# Mutating a minibinder against a Uma2 family endonuclease

The target is a Uma2 family endonuclease from the Terrabacteria group.

Target sequence: MRRLPGPHPAKRRNPVVSRVFGPSEDGSPGPRRYDRAESRGDRTCAKWSEVGLGVAKPMRSDRWTGADLDHLPENGLHYEVLNGQLVVSAPPTTRHQVVLHGMAHALNAALPDDDYEIGYGLGVLIGQDEPIPDLIVTASPIDPDLSRVPAEQVVLAIEVVSESSRMADRSIKPLLYAEAGIPHYWRCEIQPVHPQLPGELPPVVFTYVLGTDGSYQLTHRVSAGDTVTLRIPFEFCVDPAALLSV

Starting binder sequence: GEEEKRRKQFELLHKYFDEMEELMEEYAEVSGGYKLQYVFPKPVSQLTPEELEEILKRLLEEIRRKIEEKRREQ

Computed backbone of the complex, before any changes:
């Protein structure tokens, strides 16, 4: 019987790694929106460099950085820097916040003695980029006077995503987290996942562990109504159905 | 120079982002919770203030159209 990588922590030798996130296999869309947006006429007036893995970064320092976010208006919009681009997102919905608070509550109840902290809406410094995971778990105290943390403190990044959420949450941000060496990544889908597995109900939690090849390996896909026990690196037990009970 | 251009770019973002927030919240209300997200082209620093303002105006118009479409569906 072939085993999934990840669910058997005693044997991590040969994770099946195709792509970090195939769009059809875990419901994640690909990063094709960036390519499509680049074809608009207004952007053809700007100088472009080739975009791609590492070598596609602009030759000049003409990029957004996390420091630039400090100069944007204070309002309800969320501002991130992903691969040098400013990404502006709508304020979170009530359903998103309910699931987020449920997850934070469950994690907080499972934390061992003060070794770990939970962060909410904090920027994570990854080079000059600054994504904002919905939740993080850190292995050291969070400075309460700062709105961002170094990626080295983060052991788990969590994204709460709906079908209306987009490429950045499912495609770009996990790649950044993997490049930063963040050991664990979770994606919580609060609406039905397409394609849906038989009997699967939202929320659906996808869990990933960073493999030795530097890519995330899917370890669990957990439907509401099913309970899973995880190590991160502390023991955490969750049924995704409980995330809606507030 | 470069500082002046950047300052004008941030001033335009301030001018338009408050309305963008209001429109995005309105869209979430009429769409049953759909969260809009927009990615600015890279690098934004290569856009003149005039080009940036044109992009911002088009984005706001697009959101308004999406709101009207959702209201007609109800």
């Amino acid at each position: 019987m072939r085993r999934l990588p990840g669910p058997h922590p005693a044997k991590r030798r040969n994770p099946v790694v195709s792509r970090v996130f195939g769009p059809s296999e875990d419901g994640s869309p690909g990063p094709r929106r960036y390519d499509r947006a680049e074809s608009r006429g207004d952007r053809t007036c700007a100088k472009w460099s080739e975009v791609g893995l590492g070598v596609a970064k602009p030759m000049r320092s003409d990029r957004w950085t996390g420091a630039d976010l400090d100069h944007l208006p204070e309002n309800g919009l969320h501002y991130e820097v992903l691969n040098g681009q400013l990404v502006v997102s709508a304020p979170p919905t009530t359903r998103h916040q309910v699931v987020l608070h449920g997850m934070a509550h469950a994690l907080n109840a499972a934390l061992p003695d003060d070794d770990y902290e939970i962060g909410y809406g904090l920027g994570v410094l990854i080079g000059q980029d600054e994504p904002i995971p919905d939740l993080i778990v850190t292995a050291s105290p969070i400075d309460p006077d700062l709105s961002r943390v170094p990626a080295e403190q983060v052991v788990l990044a969590i994204e709460v995503v709906s079908e209306s959420s987009r490429m950045a949450d499912r495609s770009i941000k996990p790649l950044l987290y993997a490049e930063a060496g963040i050991p664990h990544y979770w994606r919580c889908e609060i609406q039905p996942v397409h394609p849906q597995l038989p009997g699967e109900l939202p929320p659906v939690v996808f869990t990933y562990v960073l493999g030795t090849d530097g890519s995330y390996q899917l370890t669990h896909r957990v439907s509401a109504g099913d309970t899973v026990t995880l190590r991160i690196p502390f023991e955490f037990c969750v049924d995704p159905a409980a995330l809606l009970s507030v | 120079g470069e500082e002046e251009k950047r300052r004008k770019q941030f001033e335009l973002l301030h001018k338009y982002f408050d309305e963008m927030e209001e429109l995005m919240e309105e869209y979430a209300e009429v769409s049953g919770g759909y969260k809009l997200q927009y990615v600015f082209p890279k690098p934004v620093s290569q856009l003149t203030p005039e080009e940036l303002e044109e992009i911002l105006k088009r984005l706001l118009e697009e959101i308004r159209r999406k709101i009207e479409e959702k209201r007609r569906e109800q």

Each effect comes from comparing predicted interfaces, so structures and outcomes alike are computed, not measured.

## 1. Q37N

Q: Is the Q37N design expected to bind less well than the starting binder, our first template?

A: Yes, weaker binding is predicted. The binder's loop residue Q37 rests against target V87 and S89 and hydrogen-bonds to S89. Asparagine has the same amide on a shorter arm and may not fill that space, though this design has no reliable pose to inspect.

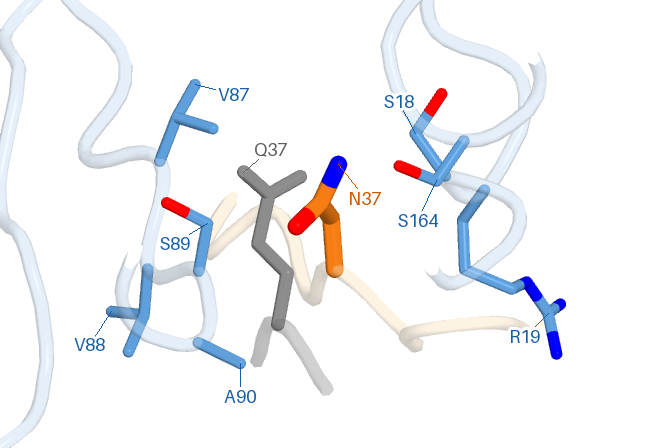
Q37N near target V87, V88 and S89, with the old side chain gray, the new one orange and target residues blue. These views use one predicted model apiece and draw its polar contacts as dashes; a bond that most other predictions lack is treated as absent in the text.

## 2. F10Y and A28M

Q: Do F10Y and A28M together improve predicted binding?

A: Yes, predicted binding goes up greatly, and this design becomes the template. In the binder's first helix, M28 reaches target T93, where alanine had no steady contact. Y10 keeps target H71 and L72 but gives up W64 and D68. As the pose shifts, binder F17 gains target L72 and L86, binder D18 hydrogen-bonds to target N75, and binder R6 loses its salt bridge to target D68. Methionine's reach may help, but neither mutation can be credited alone.

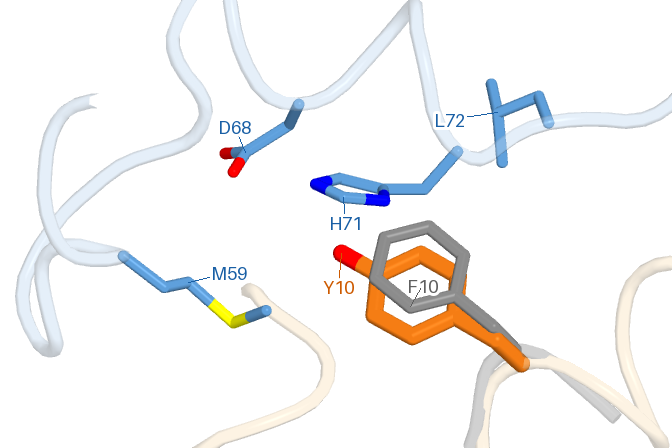
F10Y near target D68, H71 and L72, with the old binder laid onto the new pose.

## 3. Q37F

Q: Does Q37F undermine what the template does well?

A: Yes, predicted binding falls sharply. Phenylalanine still touches target S89 but loses the hydrogen bond and the contact with target V87. A rigid ring probably fits poorly where a flexible chain lay.

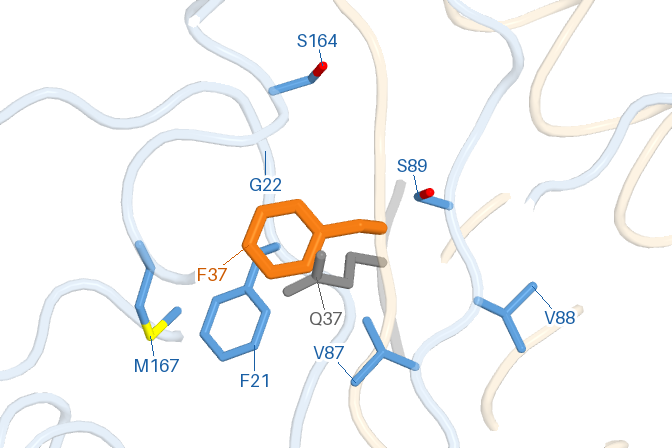
Q37F beside target V87, V88 and S89.

## 4. K35Y and V39G

Q: Better, worse or tie: what is the prediction for K35Y with V39G?

A: Much worse. In the binder's loop, K35 touches target A90, and tyrosine adds P91, P92 and R166. In the binder's strand, V39 lies against target Q85, whereas glycine only grazes W48, L86 and V87. This design alone cannot apportion the loss.

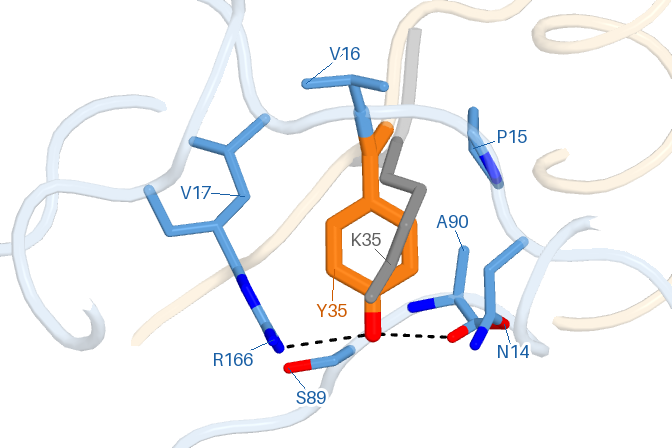
K35Y near target S89, A90 and R166, with the old binder laid onto the new pose.

## 5. K35Y

Q: Is the design with K35Y alone expected to bind less well than the template?

A: Yes, far weaker binding is predicted. The tyrosine leaves target A90 for R19, P92 and T93, hydrogen-bonding to the T93 backbone. Both designs with Y35 shift the pose, which suggests that the ring finds its new partners at a cost to the overall fit.

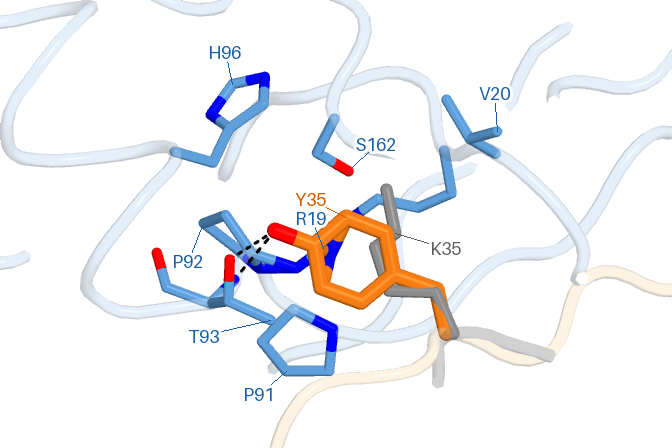
K35Y among target R19, P92 and T93.

## 6. Q37R

Q: Does Q37R raise predicted affinity?

A: No, predicted affinity drops steeply. Arginine keeps a hydrogen bond to target S89 and adds a salt bridge to target E80, but loses V87. Binder F40 also loses its backbone hydrogen bond to target W64. Bonding to S89 is evidently not enough, and side-chain size and shape may matter more.

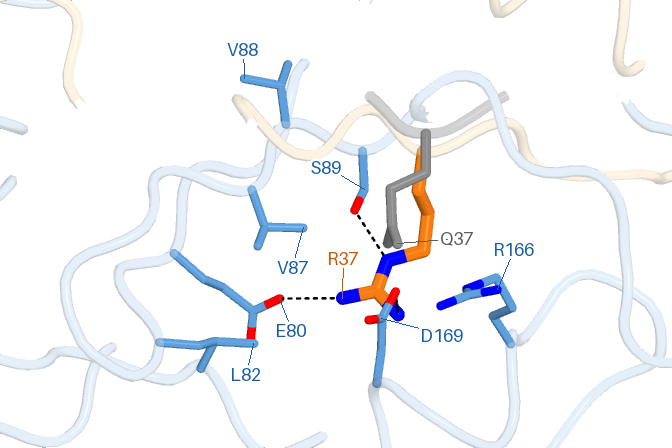
Q37R with target E80, V87 and S89.

## 7. E25L and Q46K

Q: Do E25L and Q46K undercut the template?

A: Yes, modelled binding weakens. Leucine in the first helix touches target P91, as glutamate did. At binder loop position 46, lysine trades a hydrogen bond to the target's S61 backbone for a salt bridge with target D62. Hydrogen bonds from binder D18 and F40 to target N75 and W64 also go, perhaps outweighing the new charge pair.

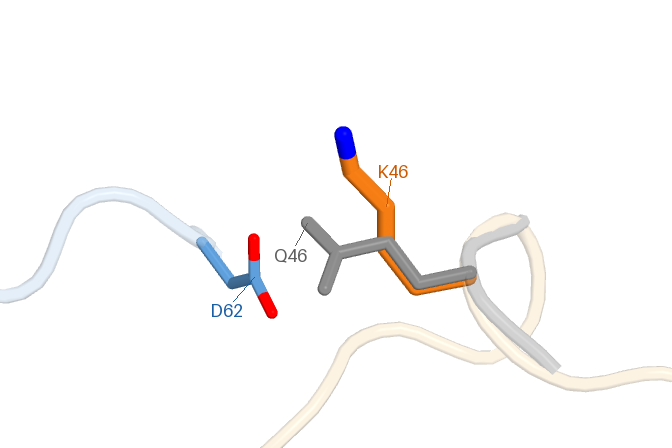
Q46K beside target D62, with the old binder laid onto the new pose.

## 8. E62Y

Q: Which tag fits E62Y: better, worse or tie?

A: Worse, by a wide predicted margin. Position 62 is in the binder's second helix, where neither side chain steadily touches the target. The pose moves, and binder F17, F40 and P41 each lose a contact, but nothing local explains why.

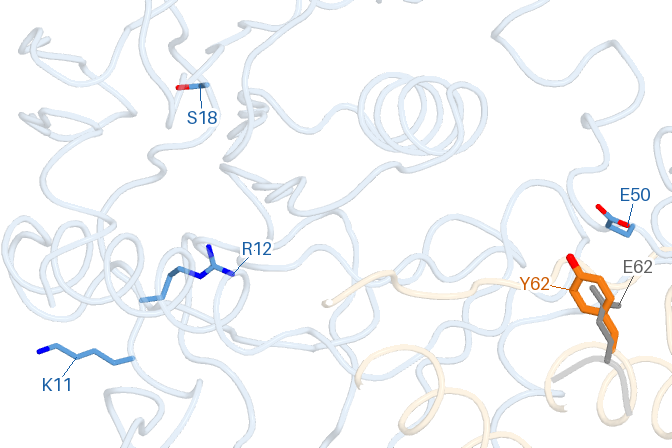
E62Y with target K11, R12, S18 and E50.

## 9. E21T

Q: Is the E21T design predicted to bind less well than the template?

A: Yes, much weaker binding is predicted. From the first helix, E21 spans target N75, G76, L77 and P91. Threonine hydrogen-bonds to N75 and keeps L77 but loses the others. Its short, branched side chain probably lacks the reach, and is generally less suited to a helix.

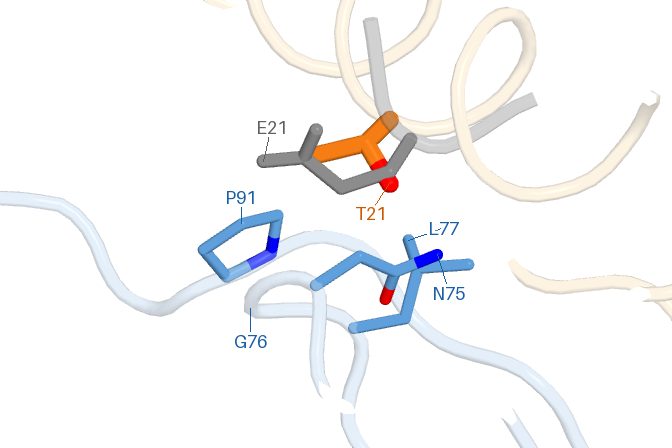
E21T facing target N75, G76, L77 and P91.

## 10. Y34F and E62Y

Q: Does pairing Y34F with E62Y improve on the template?

A: No, predicted binding is far worse. Neither Y34, in a binder loop, nor E62 has a steady target contact, and the new design cannot be placed with confidence. E62Y already fares badly alone, so the effect of removing Y34's hydroxyl stays unknown.

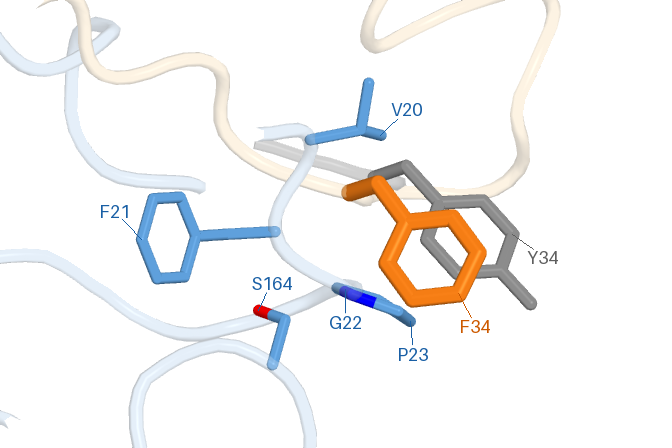
Y34F near target V20, F21 and S164, with the variant laid onto the earlier design's pose.

## 11. F40E and R58K

Q: Do F40E and R58K erode the template's strengths?

A: Yes, severely in the prediction, and no dependable pose emerges. In the template's strand, F40 nestles against target W64, L86 and V88, while R58 in the second helix has no steady partner. A charge on that hydrophobic patch is the likelier cause, although neither mutation is tested alone.

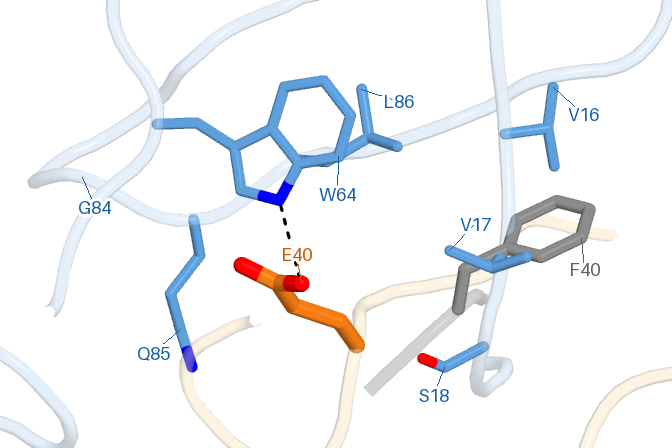
F40E near target W64, Q85 and L86.

## 12. E62D

Q: How would you label E62D: better, worse or tie?

A: Better in predicted binding, so E62D joins F10Y and A28M in the template. Aspartate keeps the charge on a shorter chain and, like glutamate, has no steady target contact. In the shifted pose, binder M20 meets target V88 and binder K35 meets target T93. The benefit seems indirect, and the contacts do not show how it arises.

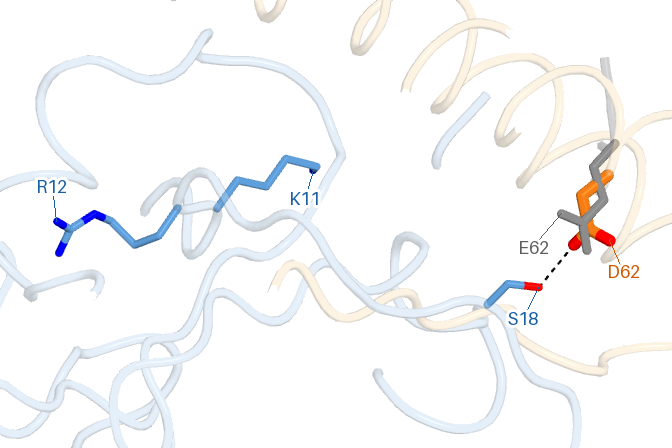
E62D with target K11, R12 and S18.

## 13. L13T and F17L

Q: Is the design with L13T and F17L expected to bind less well than the template?

A: Yes, far weaker binding is predicted. Both sit in the first helix. F17 covers target L72, P73, L77, Y79 and V88, and leucine loses L72 and V88. Binder position 13 only brushes the target before and after. An underfilled hydrophobic patch is a plausible cause, but threonine may contribute.

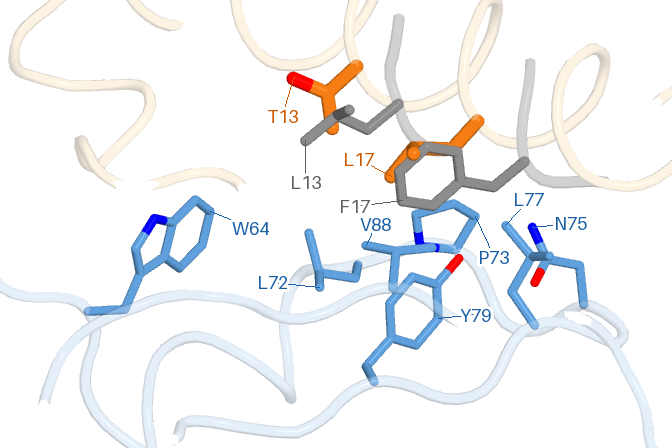
F17L and L13T near target L72, P73, L77, Y79 and V88.

## 14. E21K and Q37M

Q: Do E21K and Q37M strengthen predicted binding?

A: No, predicted binding stays about the same, and the template is kept. K21 holds target N75 and L77 but loses the hydrogen bond to the G76 backbone. M37 lies against target V87 and S89 without glutamine's hydrogen bond. Flexible chains of similar reach may suffice at both sites, or the two effects may cancel.

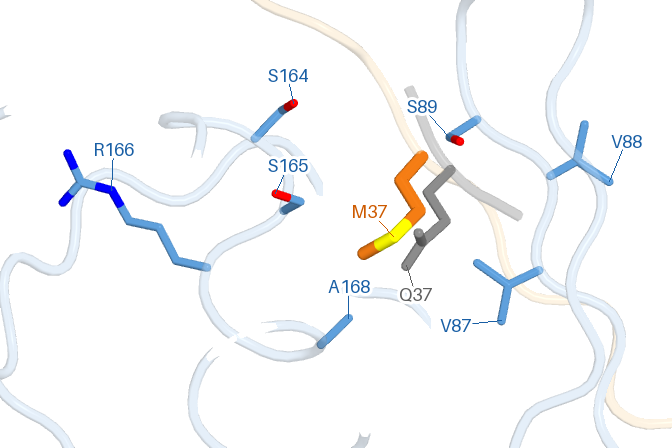
Q37M beside target V87, V88 and S89.

## 15. P43F

Q: Does P43F set the template back?

A: Yes, predicted binding declines. In the loop after the binder's strand, P43 sits against target D62, R63 and W64, whereas phenylalanine finds no lasting contact. Binder S45 and Q46 also lose their hydrogen bonds to the target's S61 backbone. Proline's rigidity may hold this loop in shape.

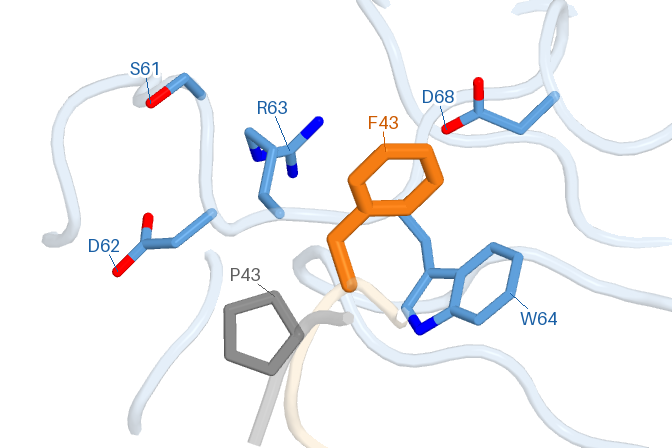
P43F near target S61, D62, R63 and W64.

## 16. H14S and P43L

Q: Is H14S with P43L predicted to be better, worse or a tie?

A: Worse. In the first helix, H14 touches target L72 and P73, and the smaller serine keeps only P73. Leucine, like phenylalanine, loses proline's contacts, and binder K42 loses its backbone hydrogen bond to target W64. This fits a shaping role for proline, though H14S may share the cost.

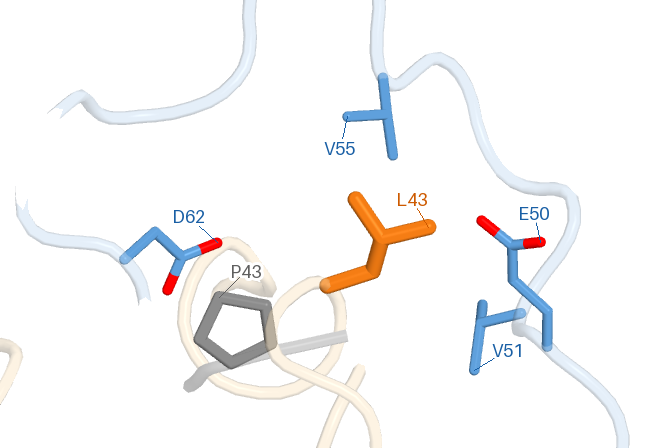
P43L near target E50, V51, V55 and D62, with the old binder laid onto the new pose.

## 17. Y10G

Q: Is the Y10G design expected to bind less well than the template?

A: Yes, a large drop is predicted. Y10 leans on target H71 and L72, and glycine keeps neither contact. Binder S45 and Q46 also lose their hydrogen bonds to target S61. Removing the ring probably costs packing, and glycine may loosen the helix too.

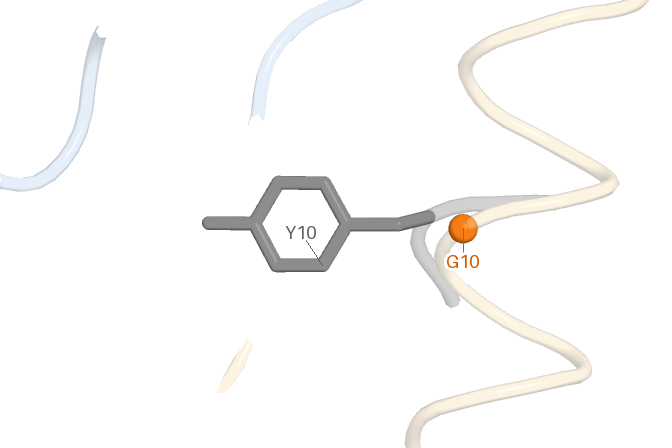
Y10G with the old binder laid onto the new pose and no target residue close enough to draw.

## 18. V39G

Q: Does V39G alone improve modelled binding?

A: No, it is predicted to bind worse. Valine's contact with target Q85 gives way to glancing touches on W48, S49, L53, L86 and V87. Valine favors strands, so flexible glycine may unsettle the segment that pairs with the target's backbone.

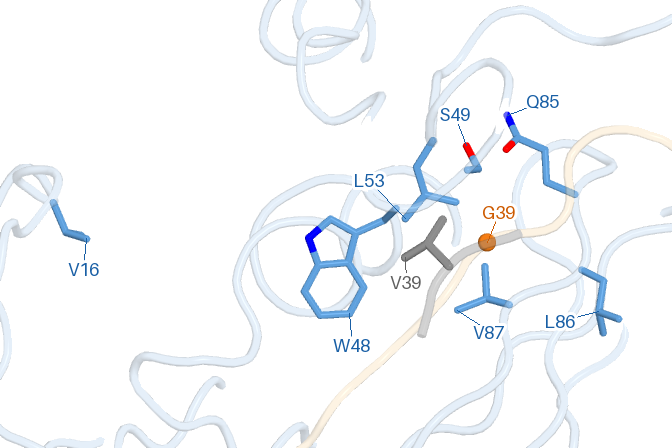
V39G near target W48, Q85, L86 and V87.

## What this target wants from a binder

The best design in the series carries F10Y, A28M and E62D. Its interface is confidently modelled, and it is predicted to bind far better than the start.

Final binder sequence: GEEEKRRKQYELLHKYFDEMEELMEEYMEVSGGYKLQYVFPKPVSQLTPEELEEILKRLLEDIRRKIEEKRREQ

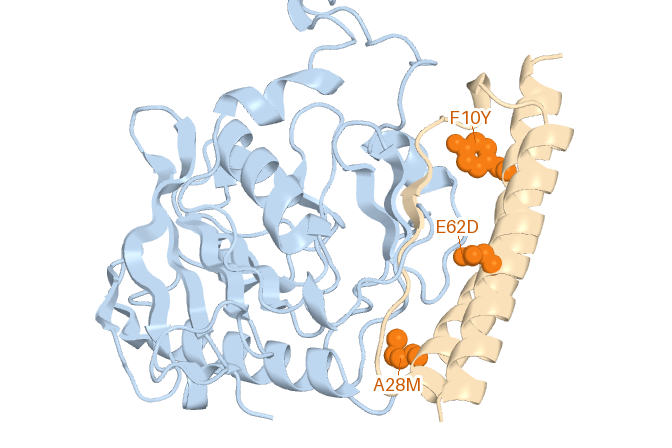
The final complex, with the target pale blue, the binder pale orange and the side chains that differ from the start as orange spheres.

The predictions favor a binder whose L36, Y38 and F40 pair backbone to backbone with target A90, V88 and L86. Around that pairing they favor aromatic rings: F40 on target W64, L86 and V88, F17 on the patch around target L77 and Y79, and Y10 on target H71 and L72.

Long, flexible side chains appear to suit binder positions 21, 28 and 35, which reach target loops, while position 37 seems to want an uncharged chain of about glutamine's length. The predictions also favor valine at 39, proline at 43 and, for reasons the contacts leave open, aspartate at binder position 62.

They disfavor glycine at 10 or 39, threonine at 21, tyrosine at 35 or 62, asparagine, phenylalanine or arginine at 37, and bulky replacements for P43. Paired mutations also caution against a charge at 40 or a smaller side chain at 17, and a new salt bridge brings no predicted gain here when existing packing and hydrogen bonds are lost with it.